# Fitting an antibody to the helices of SPG_1313

The starting design is an antibody Fv with no reliably predicted way of sitting on its target, the UPF0342 protein SPG_1313 from Streptococcus pneumoniae serotype 19F. Every structure and outcome here comes from computation, not experiment.

Target sequence: MSNIYDSANELSRGLRGLPEYKAVKAAKDAIAADAEASKIFTEYLAFQEEIQKLAQTGQMPDASFQAKMEGFGKQIQGNSLLSEFFTKQQQLAIYLSDIEKIVFEPVSELLK

Starting design: VH: EVTLKESGPALVKPTQTLTLTCTFSGFSLSSSHVWLGWIRQPPGKALEWLANIIILDLKAYNPSLKNRLTISKDTSKNQVVLTMTNMDPVDTATYYCARIDIVLDEVWGQGTMVTVSS VL: DIQMTQSPSSLSASVGDRVTITCLASEDIHEILAWYQQKPGKAPKLLIYAADFLESGVPSRFSGSGSGTDYTLTISSLQPEDFATYYCQQDDISSSTFGGGTKVEIK

Backbone model:
Amino acid sequence: MSNIYDSANELSRGLRGLPEYKAVKAAKDAIAADAEASKIFTEYLAFQEEIQKLAQTGQMPDASFQAKMEGFGKQIQGNSLLSEFFTKQQQLAIYLSDIEKIVFEPVSELLK
Amino acid sequence: EVTLKESGPALVKPTQTLTLTCTFSGFSLSSSHVWLGWIRQPPGKALEWLANIIILDLKAYNPSLKNRLTISKDTSKNQVVLTMTNMDPVDTATYYCARIDIVLDEVWGQGTMVTVSS
Amino acid sequence: DIQMTQSPSSLSASVGDRVTITCLASEDIHEILAWYQQKPGKAPKLLIYAADFLESGVPSRFSGSGSGTDYTLTISSLQPEDFATYYCQQDDISSSTFGGGTKVEIK
């Protein structure tokens, strides 16, 4: 019987081998190599931190926050490197969601 | 492929509570740029927004209906659930769920018709 | 609550016509405005968001403009598939309001 931590590490290594993971990695590397895409991506990541702080306080976004979100949407959808990254990230997120359900099924059974 | 499908009762009696489920695939609600909303449309009338589940677990409701609405998510089942209390014949409508995404395309379900009558 | 007044409520037009639909907001909505197309029995389809940005796959004959309280959807040359009902929406994620709709019919 393998140690549960050994199994978790094996899963982690398996994830790095997924085509979906490799596609996200390639898209991120392409962003890093492009000055314009890299700048927008960095600003968006900082904005995501603002979103997390807003959620922690329970406050609703105001109109200026919404306008900023839509502004990033315009910039990302208008940049093929960024669009590709988010498309591939969503594909990986589906796979991760499926794995999460499998891993946590035993806990879900206890809480029924 | 992103999909959303609304499910729930086609017929509800006045005063009952309506429970609608949006089952989705092809995306994750854990992203800060993805939200899910509920919109309804009475036959022959305009669209009316009901509720959004946004930004991790923040929730927004139509002010005229907020005392009757509850939105929640069940990530283990890929579902978002809308509950509407004290149904009335004026609530007869097609109910839609939609994924709002500031970085990707917006996607709507087909809608489900709910009739409220005795 | 923000009120969205959409006009006209209906119009008749011929293929090739230039069609203009307007929405007036009761207060400044800071270009947080969307336009939808809906055909009978179908879910609405997003055409334009952020007042003037075309959704992916939407034909370039559709355009949006406006700021503050006044917004416009324009179809530069109406096509047979454009006969539908159009809605504007103040689409703030924390609060949203739709206009009353504009039915575009064949003349």

Binder residues are marked HC (heavy chain) or LC (light chain), and unmarked residues belong to the target. Numbering runs sequentially along each chain. Each mutant is made from the working design, the best one so far.

## CDR-L3 and the heavy-chain loops

Problem: What happens when we change LC serine 94 to tyrosine, in CDR-L3?

Solution: The mutant ranks about level with the start and is set aside. Neither has a dependable placement on the target, so there are no contacts to compare.

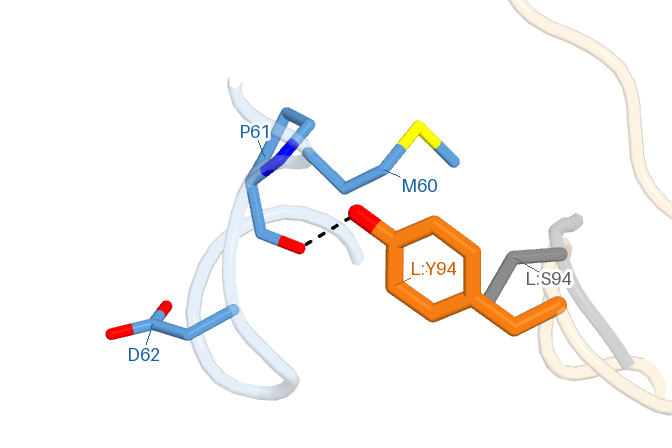
LC serine 94 to tyrosine, with the old side chain gray, the new one orange, and target Met60, Pro61 and Asp62 blue. Throughout, dashed lines are the polar contacts of just the one model drawn; the description keeps to bonds found in a majority of the models.

Problem: What about HC leucine 56 to methionine, in CDR-H2?

Solution: The ranking hardly moves, and we keep leucine. The flexible methionine rests against Ala55, where the leucine had no reliable position, but that small contact brings no evident gain.

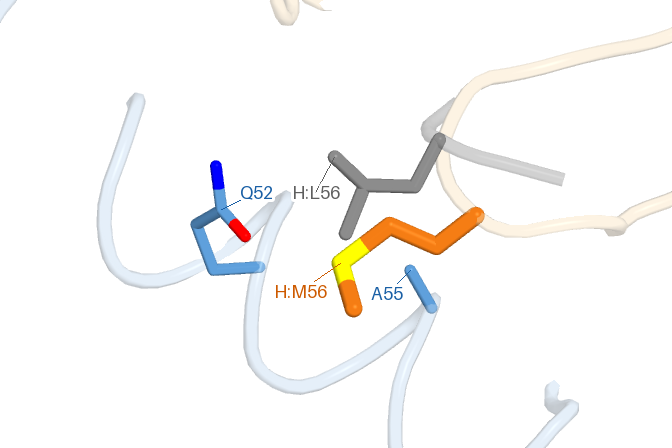
HC leucine 56 to methionine, beside target Gln52 and Ala55.

Problem: How does HC leucine 104 to serine fare, in CDR-H3?

Solution: It ranks much the same and is dropped. Trading a greasy side chain for a small polar one leaves the antibody's placement unresolved.

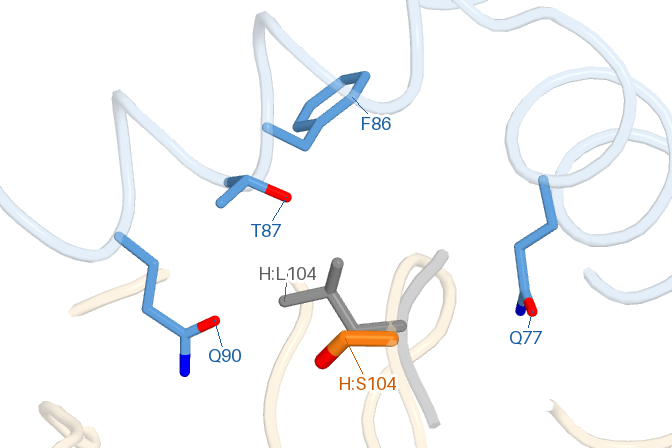
HC leucine 104 to serine, with target Gln77, Phe86, Thr87 and Gln90.

Problem: What follows from HC isoleucine 54 to phenylalanine, in CDR-H2?

Solution: This mutant ranks far higher and becomes the working design. Where isoleucine had no settled place, the ring lies against Ile51, Met60 and Pro61, a nonpolar patch where a helix meets a loop. A broad aromatic face probably spans that patch well enough to anchor the antibody.

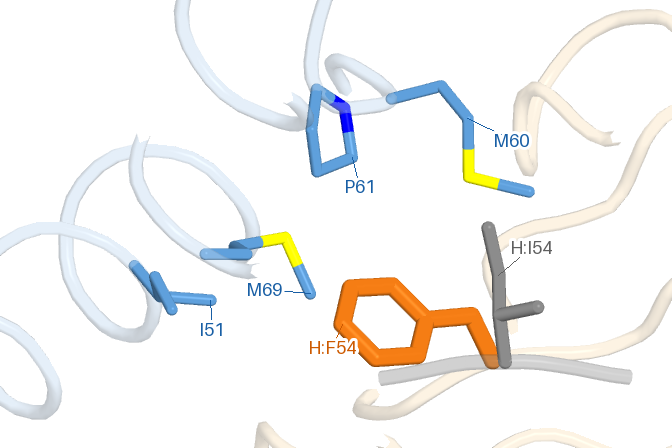
HC isoleucine 54 to phenylalanine, among target Ile51, Met60, Pro61 and Met69.

## The light-chain face and CDR-H3

Problem: What do we get from LC histidine 30 to tyrosine together with LC phenylalanine 53 to tyrosine?

Solution: The ranking is essentially unchanged, and neither is kept. In CDR-L1, LC Tyr30 leans on Ala63, which histidine only grazed. In CDR-L2, either ring lies along Lys74 and Gln77, so the added hydroxyl finds no new partner. Meanwhile LC Ile93 loses Pro61.

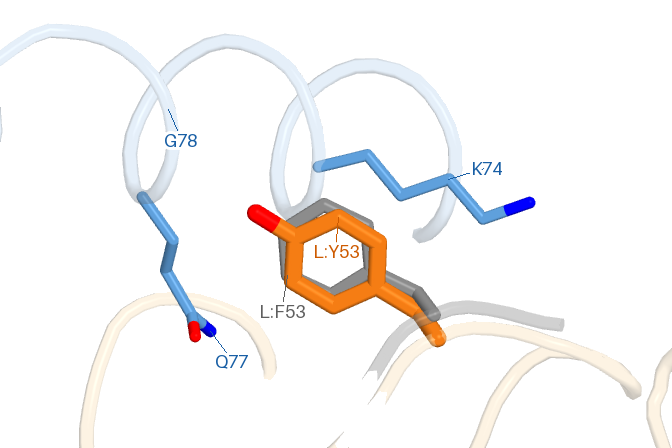
LC phenylalanine 53 to tyrosine, near target Lys74, Gln77 and Gly78.

Problem: How about LC isoleucine 32 to alanine with LC glutamate 55 to glutamine, in the same loops?

Solution: The pair ranks slightly lower and is set aside. Isoleucine sat against Ala63 and Gln66, whereas alanine only brushes Gln66 and Glu70. LC position 55 skims Gln77 either way. LC Ile93 and HC Ile102 also lose packing, so a loosened interface is plausible, though neither mutation is tested alone.

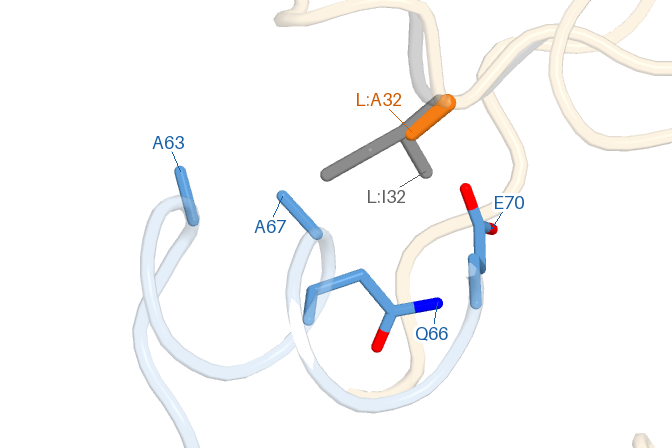
LC isoleucine 32 to alanine, facing target Ala63, Gln66, Ala67 and Glu70.

Problem: Where does HC valine 103 to isoleucine, in CDR-H3, leave us?

Solution: At about the same rank, so valine stays. Isoleucine keeps valine's contacts with Ile76 and Phe86, reaches Tyr44, and adds a backbone hydrogen bond to Gln77, while LC Ile93 loses its packing against Gln66. The site seems to tolerate the extra carbon without rewarding it.

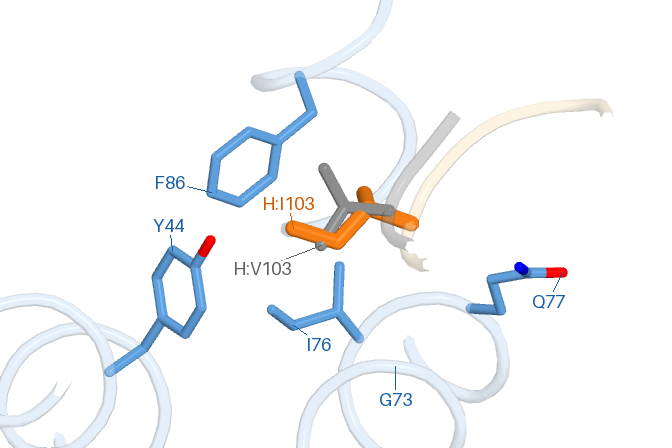
HC valine 103 to isoleucine, with target Tyr44, Ile76, Gln77 and Phe86.

Problem: With HC Phe54 in place, what does LC serine 94 to tyrosine do?

Solution: The mutant is expected to be a far weaker binder. Serine simply touched Met60; tyrosine presses on Met60, Pro61 and Asp62 and hydrogen bonds to their backbone. But HC Phe54 loses Met60, HC Ile55 loses Ala55, and HC Ile102 loses its backbone bond to Gln77. The large ring likely displaces the heavy chain, a cost presumably hidden before the antibody had a settled position.

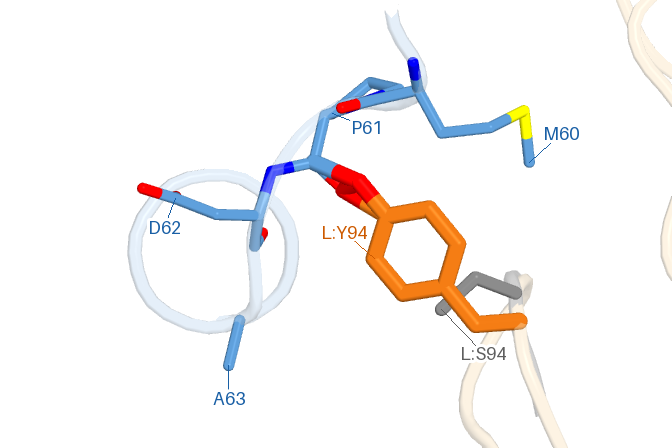
LC serine 94 to tyrosine, alongside target Met60, Pro61, Asp62 and Ala63.

Problem: And if we change HC valine 103 to leucine?

Solution: It ranks lower. Like isoleucine, leucine adds Tyr44 to the contacts with Ile76 and Phe86, so those contacts do not explain the difference. Its branch lies farther from the backbone, which may shift the fit, and LC Asp91 does lose its backbone hydrogen bond to Gln66.

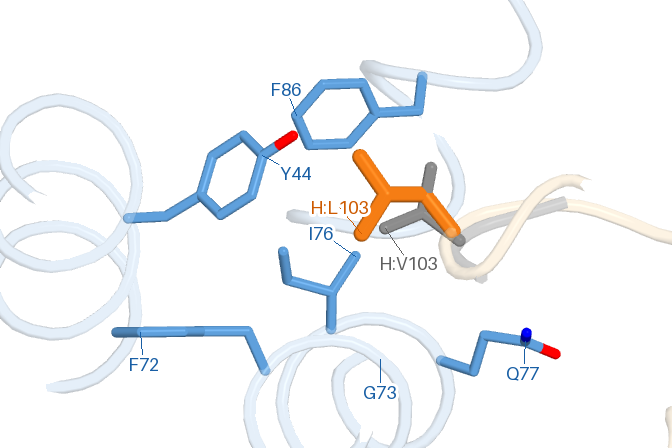
HC valine 103 to leucine, with target Tyr44, Phe72, Ile76 and Phe86.

Problem: What is the effect of LC isoleucine 93 to leucine, in CDR-L3?

Solution: The rank holds steady, and isoleucine remains. Both isomers cover Met60 and Pro61 and make a backbone hydrogen bond to Gln66. Leucine gives up packing against Gln66 while HC Trp35 picks up Met69, perhaps an even trade.

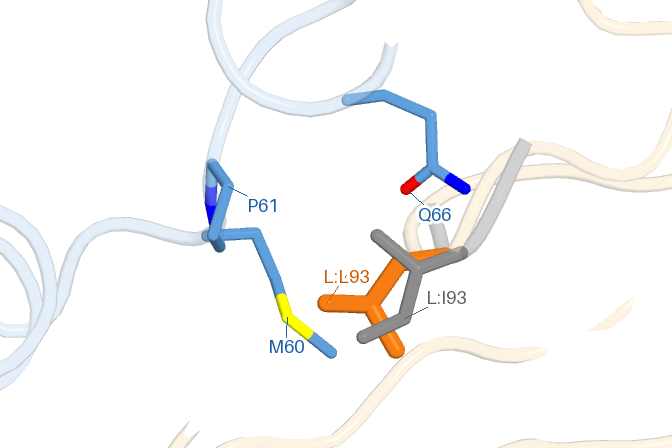
LC isoleucine 93 to leucine, next to target Met60, Pro61 and Gln66.

## CDR-H2 and the light-chain loops

Problem: What comes of pairing HC isoleucine 55 to glycine with HC valine 103 to isoleucine?

Solution: The pair ranks far lower. HC Ile55 lay against Gln52 and Ala55, while glycine holds no lasting contact. Its neighbours slip too: HC Phe54 leaves Met60 and Pro61, and HC Leu56 leaves Gln56. HC Ile103 makes the contacts it made alone, when it was neutral, so suspicion falls on glycine, which removes a side chain and may slacken CDR-H2.

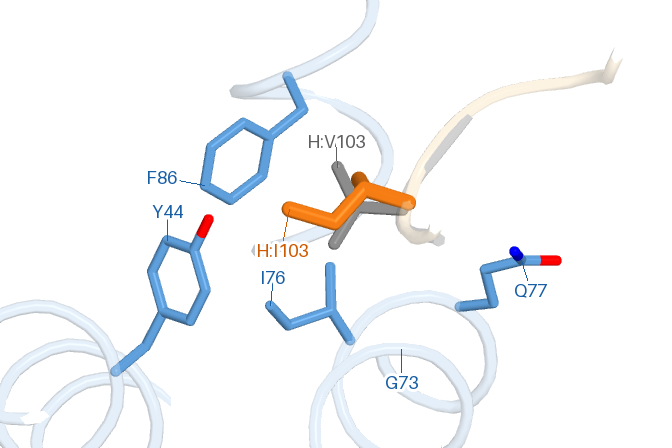
HC valine 103 to isoleucine, near target Tyr44, Ile76, Gln77 and Phe86.

Problem: How does HC leucine 56 to methionine do alongside LC aspartate 92 to leucine?

Solution: This mutant is expected to be a stronger binder, and both mutations enter the working design. Methionine keeps leucine's contacts with Ala55 and Gln56 and extends along the helix to Gln52. In CDR-L3, aspartate only grazed Pro61, Ala63 and Gln66, whereas LC Leu92 settles against Ala63 and Gln66. Nearby, LC Ile32 gains Glu70. A longer reach and an uncharged side chain that is easier to bury may both help, but we cannot divide the credit.

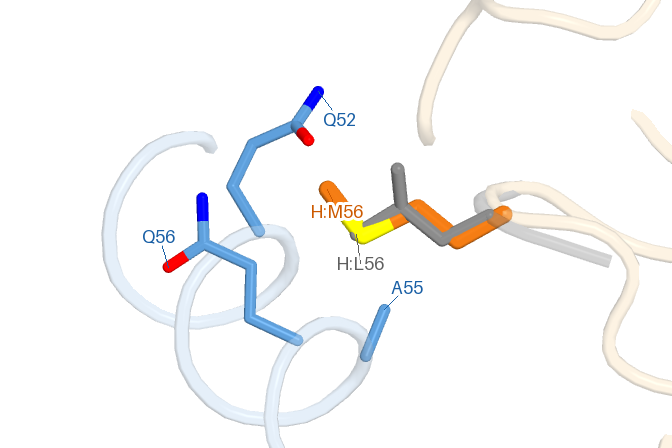
HC leucine 56 to methionine, along target Gln52, Ala55 and Gln56.

Problem: What if we change LC aspartate 52 to glutamate, in CDR-L2?

Solution: It ranks about the same, so aspartate is retained. Aspartate formed a salt bridge with Lys74; the longer glutamate has the same charge but no persistent partner. New contacts elsewhere, including HC His33 against Phe86, may compensate, or the bridge may contribute little.

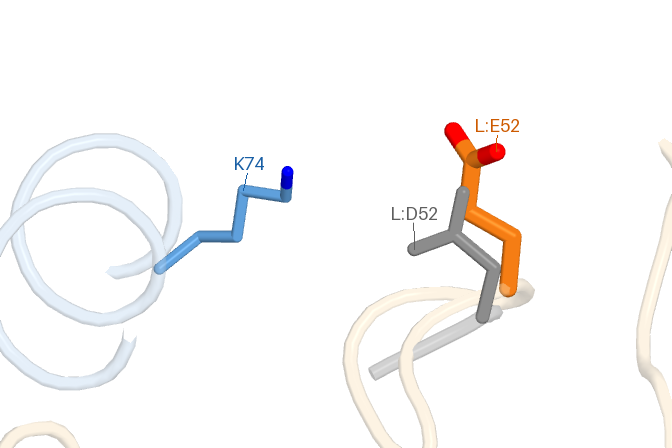
LC aspartate 52 to glutamate, with target Lys74.

Problem: What results from HC isoleucine 55 to tryptophan with LC alanine 50 to tyrosine?

Solution: The mutant ranks lower. Tryptophan adds Ile51 to isoleucine's contacts with Gln52 and Ala55, but HC Phe54 loses Ile51. In CDR-L2, tyrosine still touches Lys74, reaches Glu70 and Gly71, and hydrogen bonds to the backbone of Ala67. However, alanine's backbone bond to Lys74 disappears, and LC Ile32 loses Glu70. Each large ring seems to take surface from a neighbour, and either could be responsible.

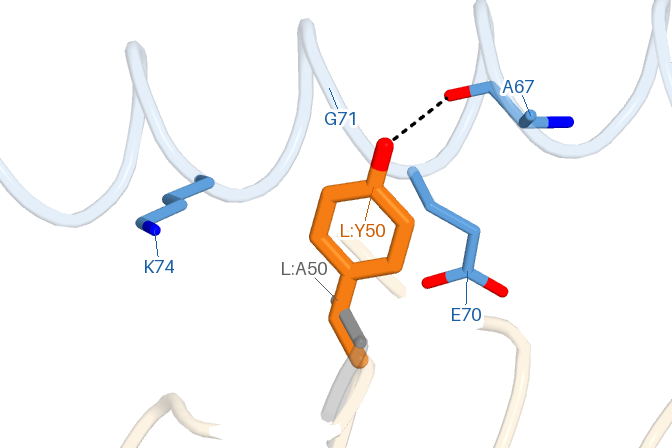
LC alanine 50 to tyrosine, facing target Ala67, Glu70, Gly71 and Lys74.

Problem: Where do HC phenylalanine 54 to isoleucine and HC methionine 56 to asparagine take us?

Solution: To a design expected to be a weaker binder. Isoleucine touches only Met60, giving up Ile51 and Pro61. The short, polar asparagine loses Gln52 and merely skims Ala55 and Gln56. Both thin the packing of CDR-H2, which probably explains the drop, though their shares are unknown.

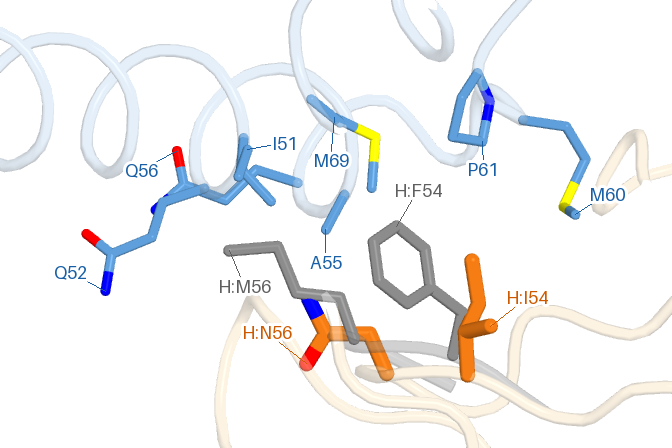
HC phenylalanine 54 to isoleucine and HC methionine 56 to asparagine, with target Ile51, Gln52, Ala55, Gln56, Met60 and Pro61.

## The heavy-chain face

Problem: What does HC serine 28 to leucine do, in CDR-H1?

Solution: It ranks higher and joins the working design. Serine had no consistent contact, while leucine lies across Ala93, Ile94 and Ser97. Nearby, Gln90 loses HC Val2 but gains HC Phe27 and a hydrogen bond from the backbone of HC Gly26. The benefit likely comes from covering another largely nonpolar stretch of helix.

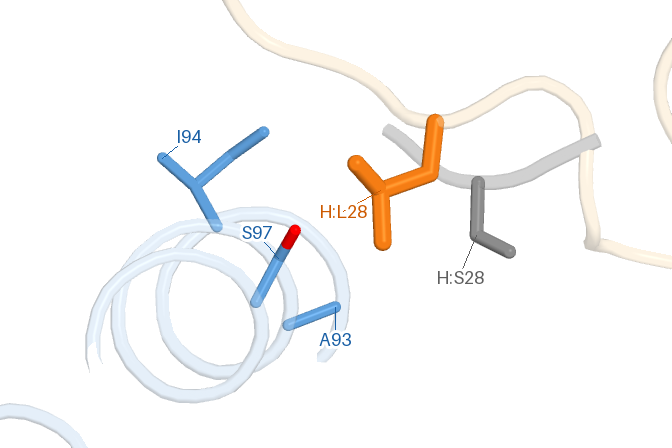
HC serine 28 to leucine, beside target Ala93, Ile94 and Ser97.

Problem: How does HC methionine 56 to threonine compare?

Solution: Threonine ranks lower, and methionine stays. Where methionine spanned Gln52, Ala55 and Gln56, threonine scarcely reaches Ala55, and HC Phe54 exchanges Met60 for Met69. This position appears to need a longer nonpolar side chain to meet the helix.

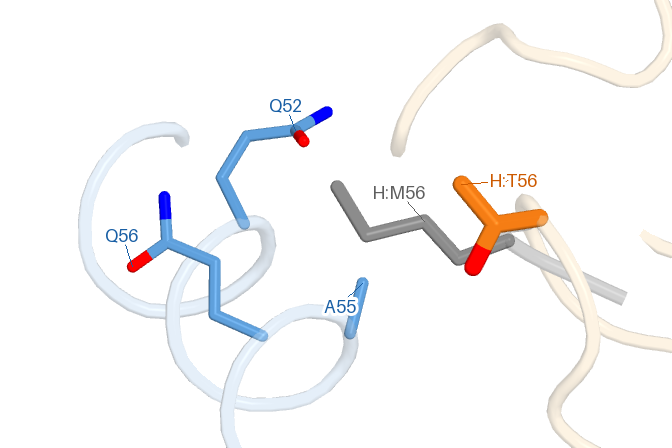
HC methionine 56 to threonine, near target Gln52, Ala55 and Gln56.

Problem: What about HC arginine 99 to leucine, in CDR-H3?

Solution: We expect a weaker binder, and keep arginine. It hydrogen bonds to Gln90, whereas leucine, shorter and without a side-chain donor, finds no stable contact. HC Phe27 also loses Gln90 and HC Leu28 loses Ser97, suggesting that arginine helps seat CDR-H1.

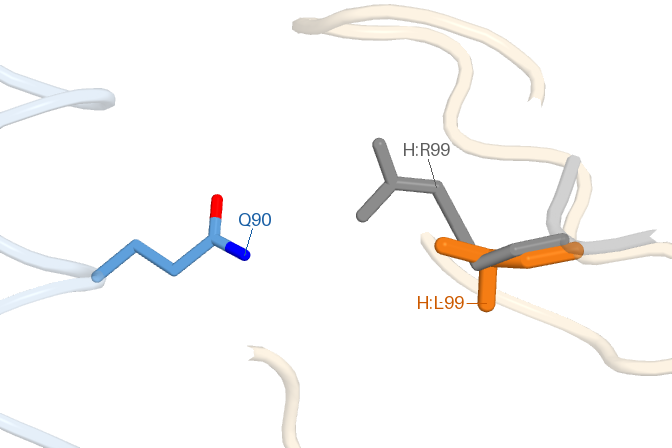
HC arginine 99 to leucine, with target Gln90.

## The whole interface

The best design carries HC serine 28 to leucine, HC isoleucine 54 to phenylalanine, HC leucine 56 to methionine and LC aspartate 92 to leucine. It ranks far higher than the start, and its interface is confidently predicted.

Final design: VH: EVTLKESGPALVKPTQTLTLTCTFSGFLLSSSHVWLGWIRQPPGKALEWLANIFIMDLKAYNPSLKNRLTISKDTSKNQVVLTMTNMDPVDTATYYCARIDIVLDEVWGQGTMVTVSS VL: DIQMTQSPSSLSASVGDRVTITCLASEDIHEILAWYQQKPGKAPKLLIYAADFLESGVPSRFSGSGSGTDYTLTISSLQPEDFATYYCQQDLISSSTFGGGTKVEIK

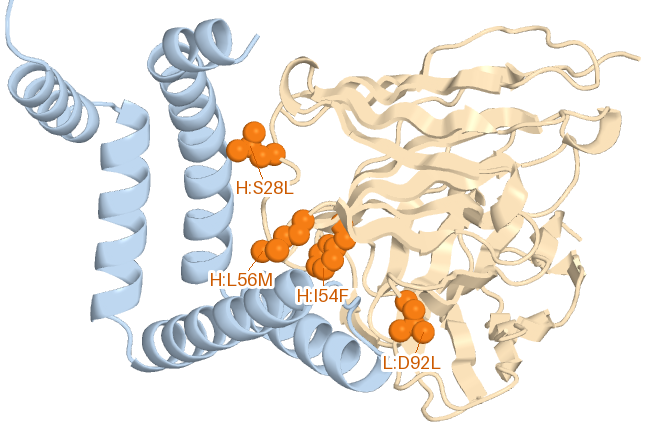
The final complex, target pale blue and binder pale orange, with side chains that differ from the start as orange spheres.

The predictions favor, above all, phenylalanine at HC 54 against Ile51, Met60 and Pro61. Around it they favor nonpolar side chains long enough to meet the helices: HC Ile55 and HC Met56 by Ala55, HC Leu28 by Ala93 and Ile94, and LC Ile32 and LC Leu92 by Ala63 and Gln66. The evidence for HC 55, LC 32 and LC 92 comes only from paired mutations. In CDR-H3 they favor valine or isoleucine at HC 103, against Ile76 and Phe86, and arginine at HC 99 as a hydrogen-bond partner for Gln90.

They disfavor trimming the CDR-H2 side chains, leucine at HC 99 or HC 103, tyrosine at LC 94, and the pair of large rings at HC 55 and LC 50. On this target, added bulk seems to help where it covers free nonpolar surface, and to hurt where it displaces a neighbour.